Researcher: The target is a vertebrate alpha-amylase, possibly a single domain of it: MVSLFQTGDNGSNQVAFGRGNRGFIIINNDDWALSSTLQTGLPAGTYCDVISGDKVNGNCTGLKVNVGSDGKAHFCISNSAEDPFIAIHADSKL

The starting minibinder is: MIEDINQNGFVMLIRQFMFGDPDSPKKKKARRLMRRLLKLAEKDPAVKEIFDEAIKEVKERLQ

A model of the two together, with the target as the first chain:
């Protein structure tokens, strides 16, 4: 399920949203780098970012995201990256 | 718990994609990001599912 909430405050263009325990997408559409630890709602494990690569034969060809036992993961996304977003989901888990 | 994480930011991204000044650097960035996400959704059904649900919720809020 995508959780969407509006408060009227438009201070940040760094956006994250999840789909229950199946997926998590984070986007840096702001003019400064994203460096945050966020609750992903995903089971613990290593996930392949499907933006920068793929899961191939049990390995990631791109970035890896480590989700801890508390469901949290740390994300670093430059505001100057060509694709300034990361996406992980149940089918990209190692 | 992931509650209503930055819904306003996602709505702003969609609004910039759809209604922003075509010469704005933010509109150009938003269009590039949306095109890239759409291409990913074509090759990854799980991304498509997540993205389609998010877009549906935003469209409902904009109506």
């Amino acid at each position: 399920m995508v959780s969407l909430f509006q408060t009227g405050d438009n201070g940040s263009n760094q956006v994250a949203f999840g789909r229950g325990n199946r997926g998590f997408i984070i986007i840096n559409n702001d003019d400064w780098a994203l460096s945050s630890t966020l609750q992903t709602g995903l089971p613990a494990g290593t996930y392949c970012d499907v933006i920068s690569g793929d899961k191939v034969n049990g390995n990631c060809t791109g970035l890896k995201v480590n989700v801890g036992s508390d469901g949290k993961a740390h994300f670093c996304i430059s505001n100057s990256a060509e694709d300034p977003f990361i996406a992980i989901h149940a089918d990209s888990k190692l | 718990m992931i509650e209503d994480i930055n819904q306003n930011g996602f709505v702003m991204l969609i609004r910039q994609f759809m209604f922003g000044d075509p010469d704005s650097p933010k509109k150009k960035k938003a269009r590039r990001l949306m095109r890239r996400l759409l291409k990913l959704a074509e090759k990854d059904p799980a991304v498509k599912e997540i993205f389609d649900e998010a877009i549906k919720e935003v469209k409902e809020r904009l109506q």

How does it sit?

Modeller: It has a short strand and three helices. The strand touches the target's N-terminus, and the first helix covers target Val15, Phe17 and Ile27. The second lies across target Asn29, Pro84 and Phe85, near several acidic residues, while the third meets target Phe17, Arg19 and Ile25. All structures and binding effects here are computed predictions, not measurements. Each step makes substitutions in the best binder so far, the parent, and is compared with it.

Researcher: Take R32A with K43I. Binder Arg32 hydrogen-bonds to the backbone of target Glu82, and Lys43 forms a salt bridge with target Asp54. Is the pair expected to enhance or reduce affinity?

Modeller: It is expected to reduce it, so the parent stays. The binder can no longer be placed reliably. Removing two positive charges beside acidic residues may be responsible, though their effects cannot be separated.

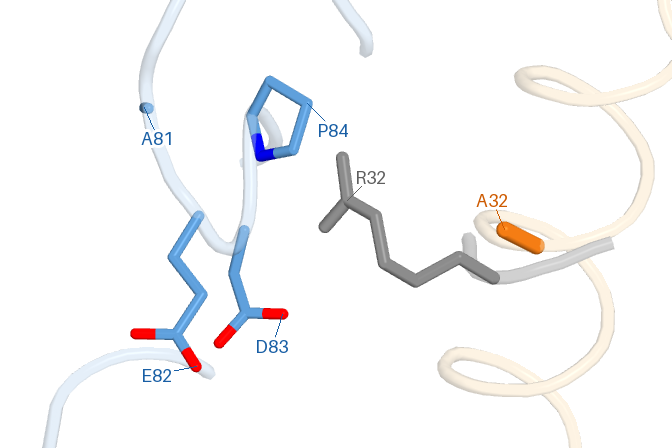
R32A near target Glu82 and Asp83, with the old side chain gray, the new one orange and target residues blue. Each close-up shows one of several predicted models, with close polar atoms joined by dashes; the discussion ignores those that don't recur across predictions.

Researcher: Binder Met12 rests against target Asn10, and Ala46 against target His89. What affinity change is expected for M12R with A46I?

Modeller: A predicted increase, and both carry forward. Arg12 forms a salt bridge with target Asp9 and hydrogen-bonds to Asn13 and the Ser12 backbone. Ile46 reaches target Asp91 as well as His89. Arginine plausibly suits that polar loop, while isoleucine covers more surface than alanine.

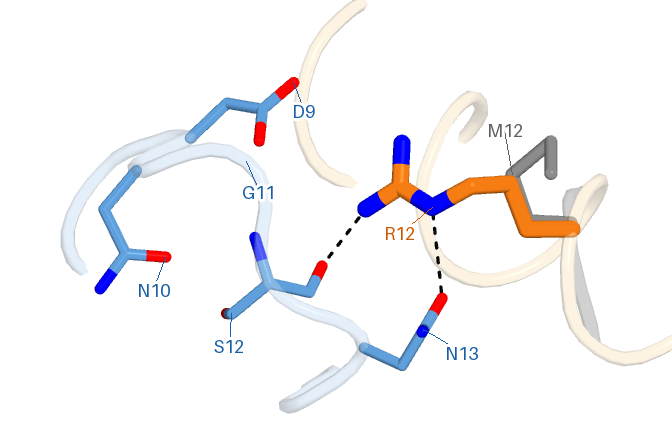
M12R beside target Asp9, Ser12 and Asn13.

Researcher: Binder Ile5 touches target Gln6, Ile14 has no lasting contact, and Lys29 lies against target Asn29. Does the I5Q, I14M, K29M variant lose affinity?

Modeller: No, predicted affinity is preserved, and the parent stays. Gln5 only grazes the target, Met14 remains uninvolved, and Met29 adds target Pro84. Binder Arg12 loses its bond to target Asn13, so small gains and losses may cancel.

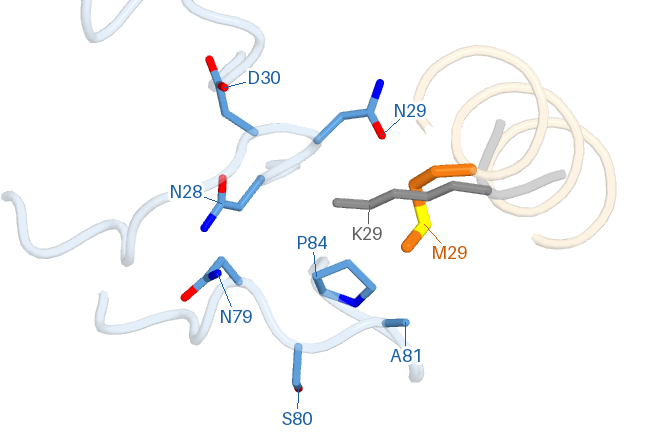
K29M near target Asn29 and Pro84.

Researcher: Binder Ile2 brushes target Leu4, and Lys29 still meets target Asn29. Should I2V with K29R strengthen or weaken binding?

Modeller: Neither, by prediction, so neither is kept. Val2 makes no lasting contact. Arg29 hydrogen-bonds to target Asn29 and the Asn79 backbone, perhaps merely replacing bonds those groups would make with water.

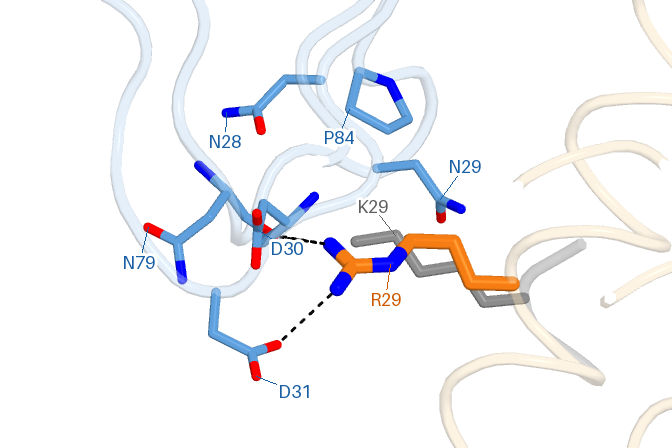
K29R near target Asn29 and Asn79.

Researcher: What change is expected from K29G with L37M? Binder Lys29 contacts target Asn29, and Leu37 sits on target Phe85.

Modeller: None to speak of is predicted, and the parent stands. Gly29 gives up its contact, while Met37 touches target Ile27 and Phe85. Methionine preserves the hydrophobic character, and the lysine appears dispensable.

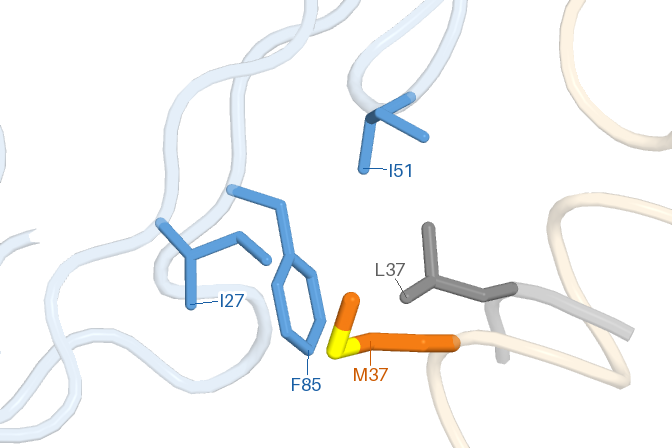
L37M beside target Ile27, Ile51 and Phe85.

Researcher: Binder Ile5 leans on target Gln6, and Arg32 now only skims target Glu82. Does I5L with R32G cost affinity?

Modeller: No, it is predicted to hold, and the parent is unchanged. Leu5 grazes target Phe5, and Gly32 has no stable partner. Arg32 seems to contribute little in this parent, which cautions against blaming it alone for the first step's result.

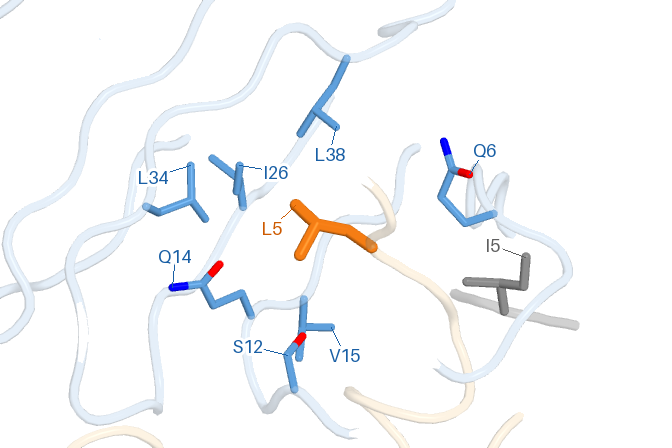
I5L near target Gln6 and Val15, with the old binder laid onto the new pose.

Researcher: Binder Asn8 lightly touches target Asp9, and Lys29 rests on target Asn29. Is N8F with K29W expected to help or hurt?

Modeller: It is expected to do neither, so both are dropped. Phe8 finds no partner, and Trp29 simply retains target Asn29. The binder shifts, separating its Glu49 from target Arg19. Aromatic bulk seems to gain little on these polar loops.

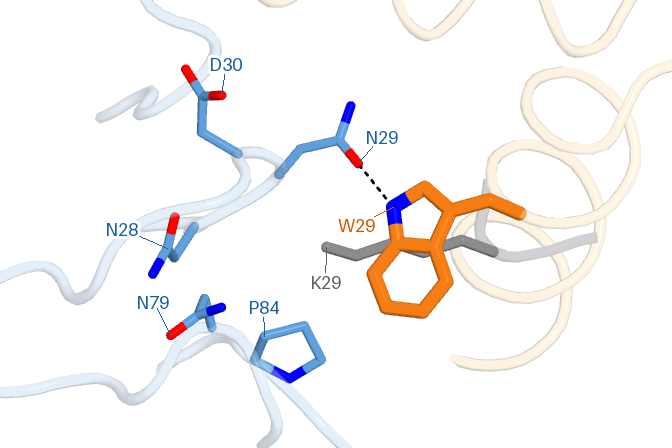
K29W near target Asn29 and Pro84.

Researcher: Binder Asp44 hydrogen-bonds to target His89, Glu49 forms salt bridges with target Arg19 and Arg22, and Glu53 touches target Val2. What is expected for D44E, E49D and E53L together?

Modeller: A decrease in predicted affinity, with no dependable pose, so we keep the parent. The first two substitutions preserve charge but alter reach, which could misplace their carboxylates. The third removes a negative charge. Any could matter.

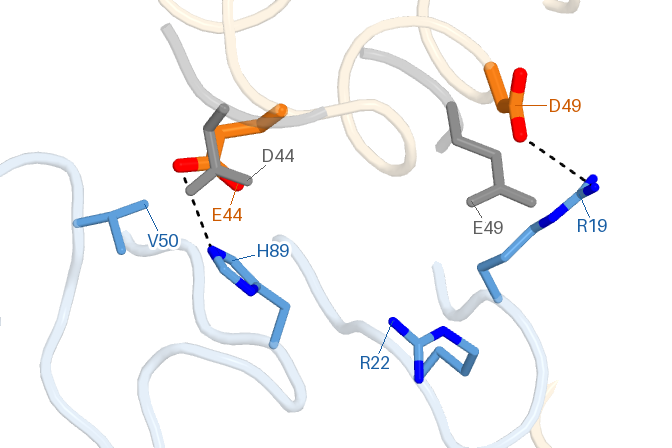
D44E and E49D near target His89, Arg19 and Arg22.

Researcher: Binder Leu13 grazes target Ile27 and Asn29, Glu49 pairs with the same two arginines, and Ala54 touches target Phe17. Does the L13V, E49Y, A54G variant lose affinity?

Modeller: Yes, a loss is predicted, and it is set aside. Its placement is too uncertain to read contacts. Tyrosine cannot form the salt bridges, valine has less reach, and glycine may loosen the helix.

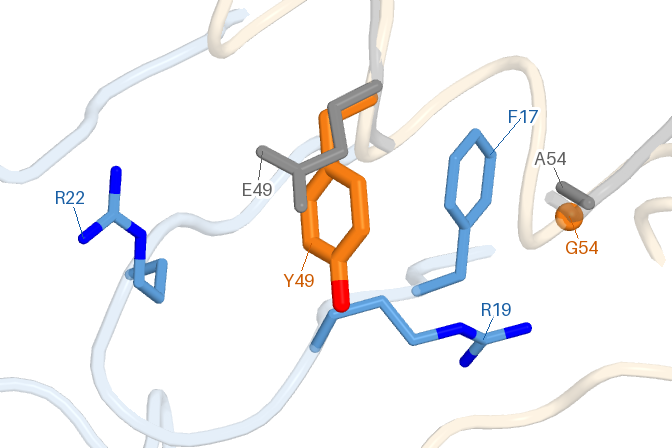
E49Y and A54G near target Phe17, Arg19 and Arg22.

Researcher: Binder Asp4 has no regular partner, while Ile50 contacts target Phe17, Arg19, Gly23 and Ile25. Is D4F with I50V expected to enhance or reduce affinity?

Modeller: It is expected to enhance it greatly, giving a new parent. Phe4 packs against target Phe17, and Val50 keeps all its predecessor's partners except Arg19. Binder Ile2 gains target Gly18 and Arg19, and binder Glu3 makes a backbone hydrogen bond with Gly18. Aromatic packing may seat the binder's strand along the target's, though valine could also contribute.

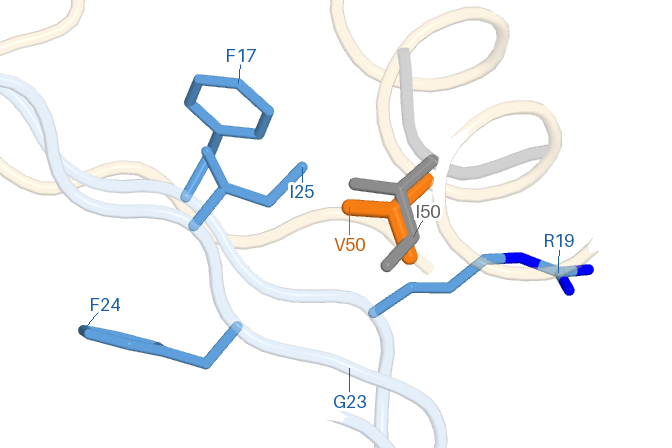
I50V beside target Phe17, Gly23 and Ile25.

Researcher: Binder Arg12 hydrogen-bonds to target Ser12 and Asn13, and Val50 covers target Phe17, Gly23 and Ile25. What change is expected for R12N with V50T?

Modeller: A predicted decrease, so neither is adopted. Asn12 only brushes target Asn13. Thr50 touches target Phe17, Arg19 and Ile25. Asparagine is probably too short to replace arginine's bonds, and threonine brings a hydroxyl into a largely hydrophobic patch.

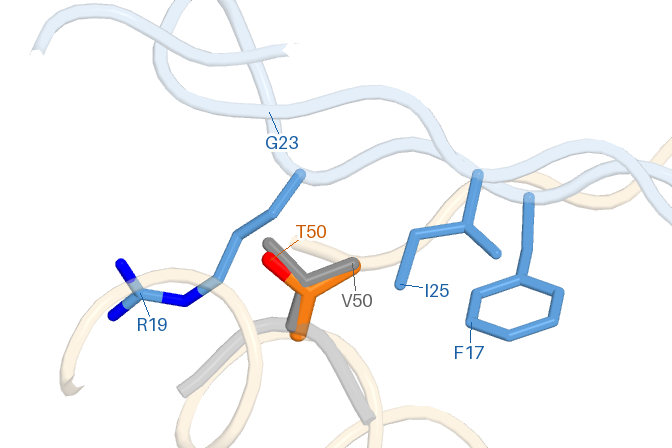
V50T beside target Phe17, Arg19 and Ile25.

Researcher: Consider L13I, K29Q, L33I and L40R. Binder Leu13 contacts target Ile27 and Asn29, and Lys29 target Asn29 and Asp30. Leu33 covers target Ile27, Asn29, Pro84 and Phe85, and Leu40 target Val50 and Ile51. Is affinity lost?

Modeller: No, a gain is predicted, and all four carry forward. Ile13 meets target Asn13, Val15 and Asn29. Gln29 hydrogen-bonds to target Asn29 and the Asn79 backbone, and Ile33 keeps the same partners. Arg40 retains its packing while adding a hydrogen bond to the target's Val50 backbone and a salt bridge with Asp54. That combination of long hydrocarbon stem and charged tip is a plausible contributor, but it is not isolated.

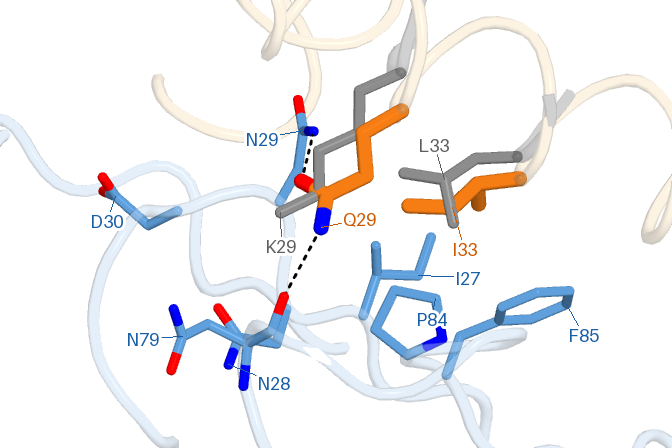
K29Q and L33I near target Ile27, Asn29, Pro84 and Phe85.

Researcher: Binder Phe4 sits on target Phe17, Ala30 skims target Asn29, and Glu49 pairs with target Arg19 and Arg22. Should F4L, A30H and E49W raise or lower affinity?

Modeller: They are expected to lower it sharply, and the parent stays. The binder shifts: Leu4 meets target Leu4 instead, and Ile2 leaves target Phe17, Gly18 and Arg19. His30 hydrogen-bonds to target Asn29, while Trp49 touches both arginines without salt bridges. Losing the strand's seating and the charge pairing probably outweighs the new bond.

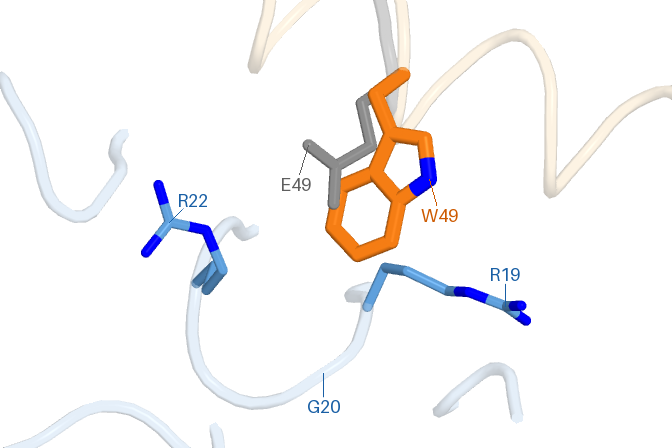
E49W beside target Arg19 and Arg22.

Researcher: Binder Met1 grazes target Gly18, Arg19 and Gly20. Lys26 forms a salt bridge with target Asp30, and Gln29 bonds to target Asn29 and Asn79 while touching Pro84. What is expected from M1S, K26L and Q29M?

Modeller: An increase in predicted affinity, making this the parent. Ser1 remains peripheral. Leu26 keeps a backbone bond to target Asn29 and touches Asp30, while Met29 retains only target Pro84. Binder Leu37 gains target Ile25. With polar interactions lost, the contacts do not readily explain the gain.

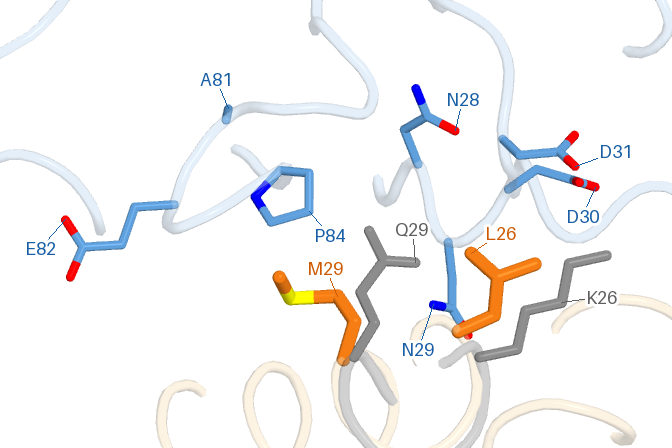
Q29M and K26L near target Asn29, Asp30 and Pro84.

Researcher: Binder Glu3 bonds through its backbone to target Gly18. Asn6 hydrogen-bonds to target Ser12 and Gln14 and touches Val15, and Phe10 contacts target Phe17. Does the E3T, N6T, F10I variant lose affinity?

Modeller: Yes, heavily by prediction, so it is discarded. Thr3 keeps the backbone bond and Ile10 still touches target Phe17, but Thr6 only brushes target Val15 and Ala16. Losing asparagine's hydrogen bonds is a likely cause, though the smaller residue at position 10 may matter too.

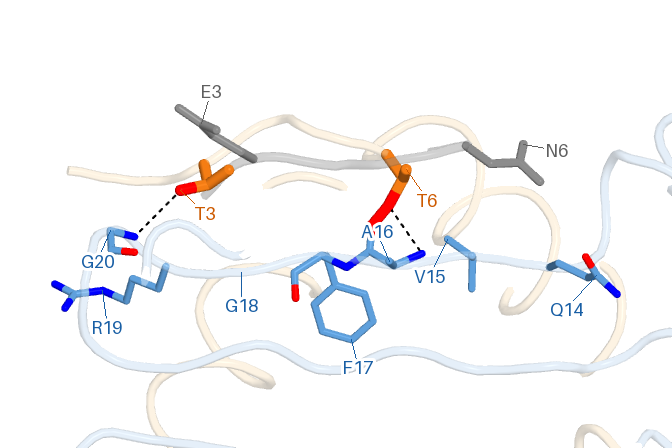
N6T and E3T along target Gln14 to Gly20.

Researcher: Binder Glu3 and Asn6 hold those same bonds, Arg40 pairs with target Asp54, and Val50 covers target Phe17, Gly23 and Ile25. Are E3P, N6A, R40E and V50S expected to strengthen or weaken binding?

Modeller: They are expected to weaken it severely. No credible pose emerges, and the parent remains. Each is suspect: proline lacks a backbone NH, alanine has no side-chain amide, glutamate could repel target Asp54, and serine offers little hydrophobic surface.

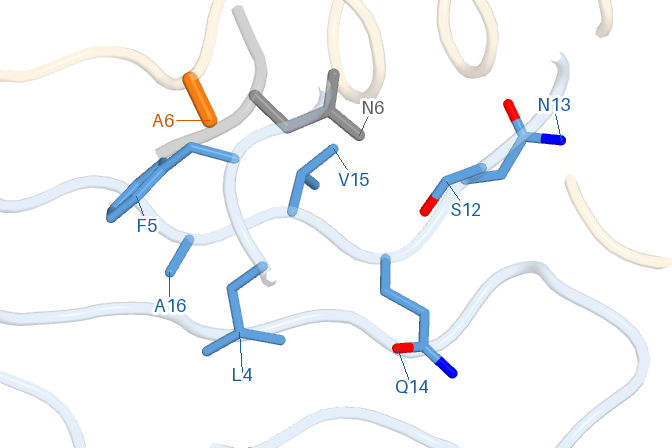
N6A near target Ser12, Gln14 and Val15.

Researcher: Binder Ile2 covers target Phe17, Gly18 and Arg19, and Ala30 grazes target Asn29. Arg32 now forms salt bridges with target Glu82 and Asp83, and Ala54 touches target Phe17. What change is expected for I2H, A30T, R32Y and A54F?

Modeller: A large predicted decrease, and none is kept. His2 retains only target Arg19. Thr30 hydrogen-bonds to target Asn29 and Tyr32 to Asp83, while Phe54 stays on Phe17. Binder Leu26 loses its contacts. Poorer strand packing or crowding may be responsible, as may the salt bridges Arg32 makes in this parent but lacked when glycine was tolerated.

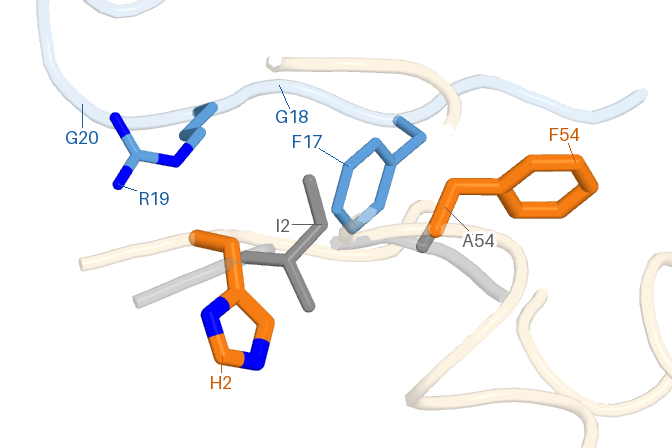
I2H and A54F near target Phe17, Gly18 and Arg19.

Researcher: Which design is best overall?

Modeller: The parent that acquired M1S, K26L and Q29M. It has a confidently modelled interface and is predicted to bind far better than the start.

Its sequence is: SIEFINQNGFVRIIRQFMFGDPDSPLKKMARRIMRRLLKRAEKDPIVKEVFDEAIKEVKERLQ

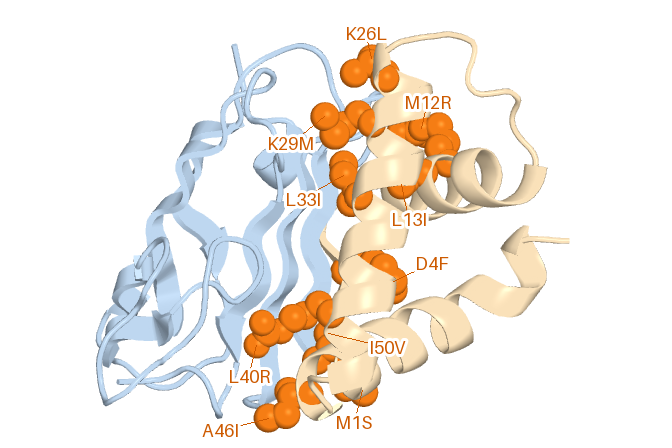
The final complex, with the target pale blue, the binder pale orange and side chains that differ from the start as orange spheres.

Researcher: What does this target want from a binder?

Modeller: The predictions favor hydrophobic cover around target Phe17, from binder Ile2, Phe4, Phe10, Val50 and a small Ala54, with the binder's strand backbone bonded to target Ala16 and Gly18. They also favor aliphatic residues at binder positions 33 and 37 over target Phe85, and at 46 by target His89.

Around that core, they favor binder Asn6 for backbone hydrogen bonds, Arg12 toward target Asp9, Arg36 toward Asp83, Arg40 toward Asp54, and Glu49 toward Arg19 and Arg22. Binder position 29 tolerates very different side chains.

Since substitutions came in groups, the warnings are inferences. The predictions argue against polar residues at binder position 50, replacing Phe4, Asn6 or Glu49, and placing negative charge at position 40.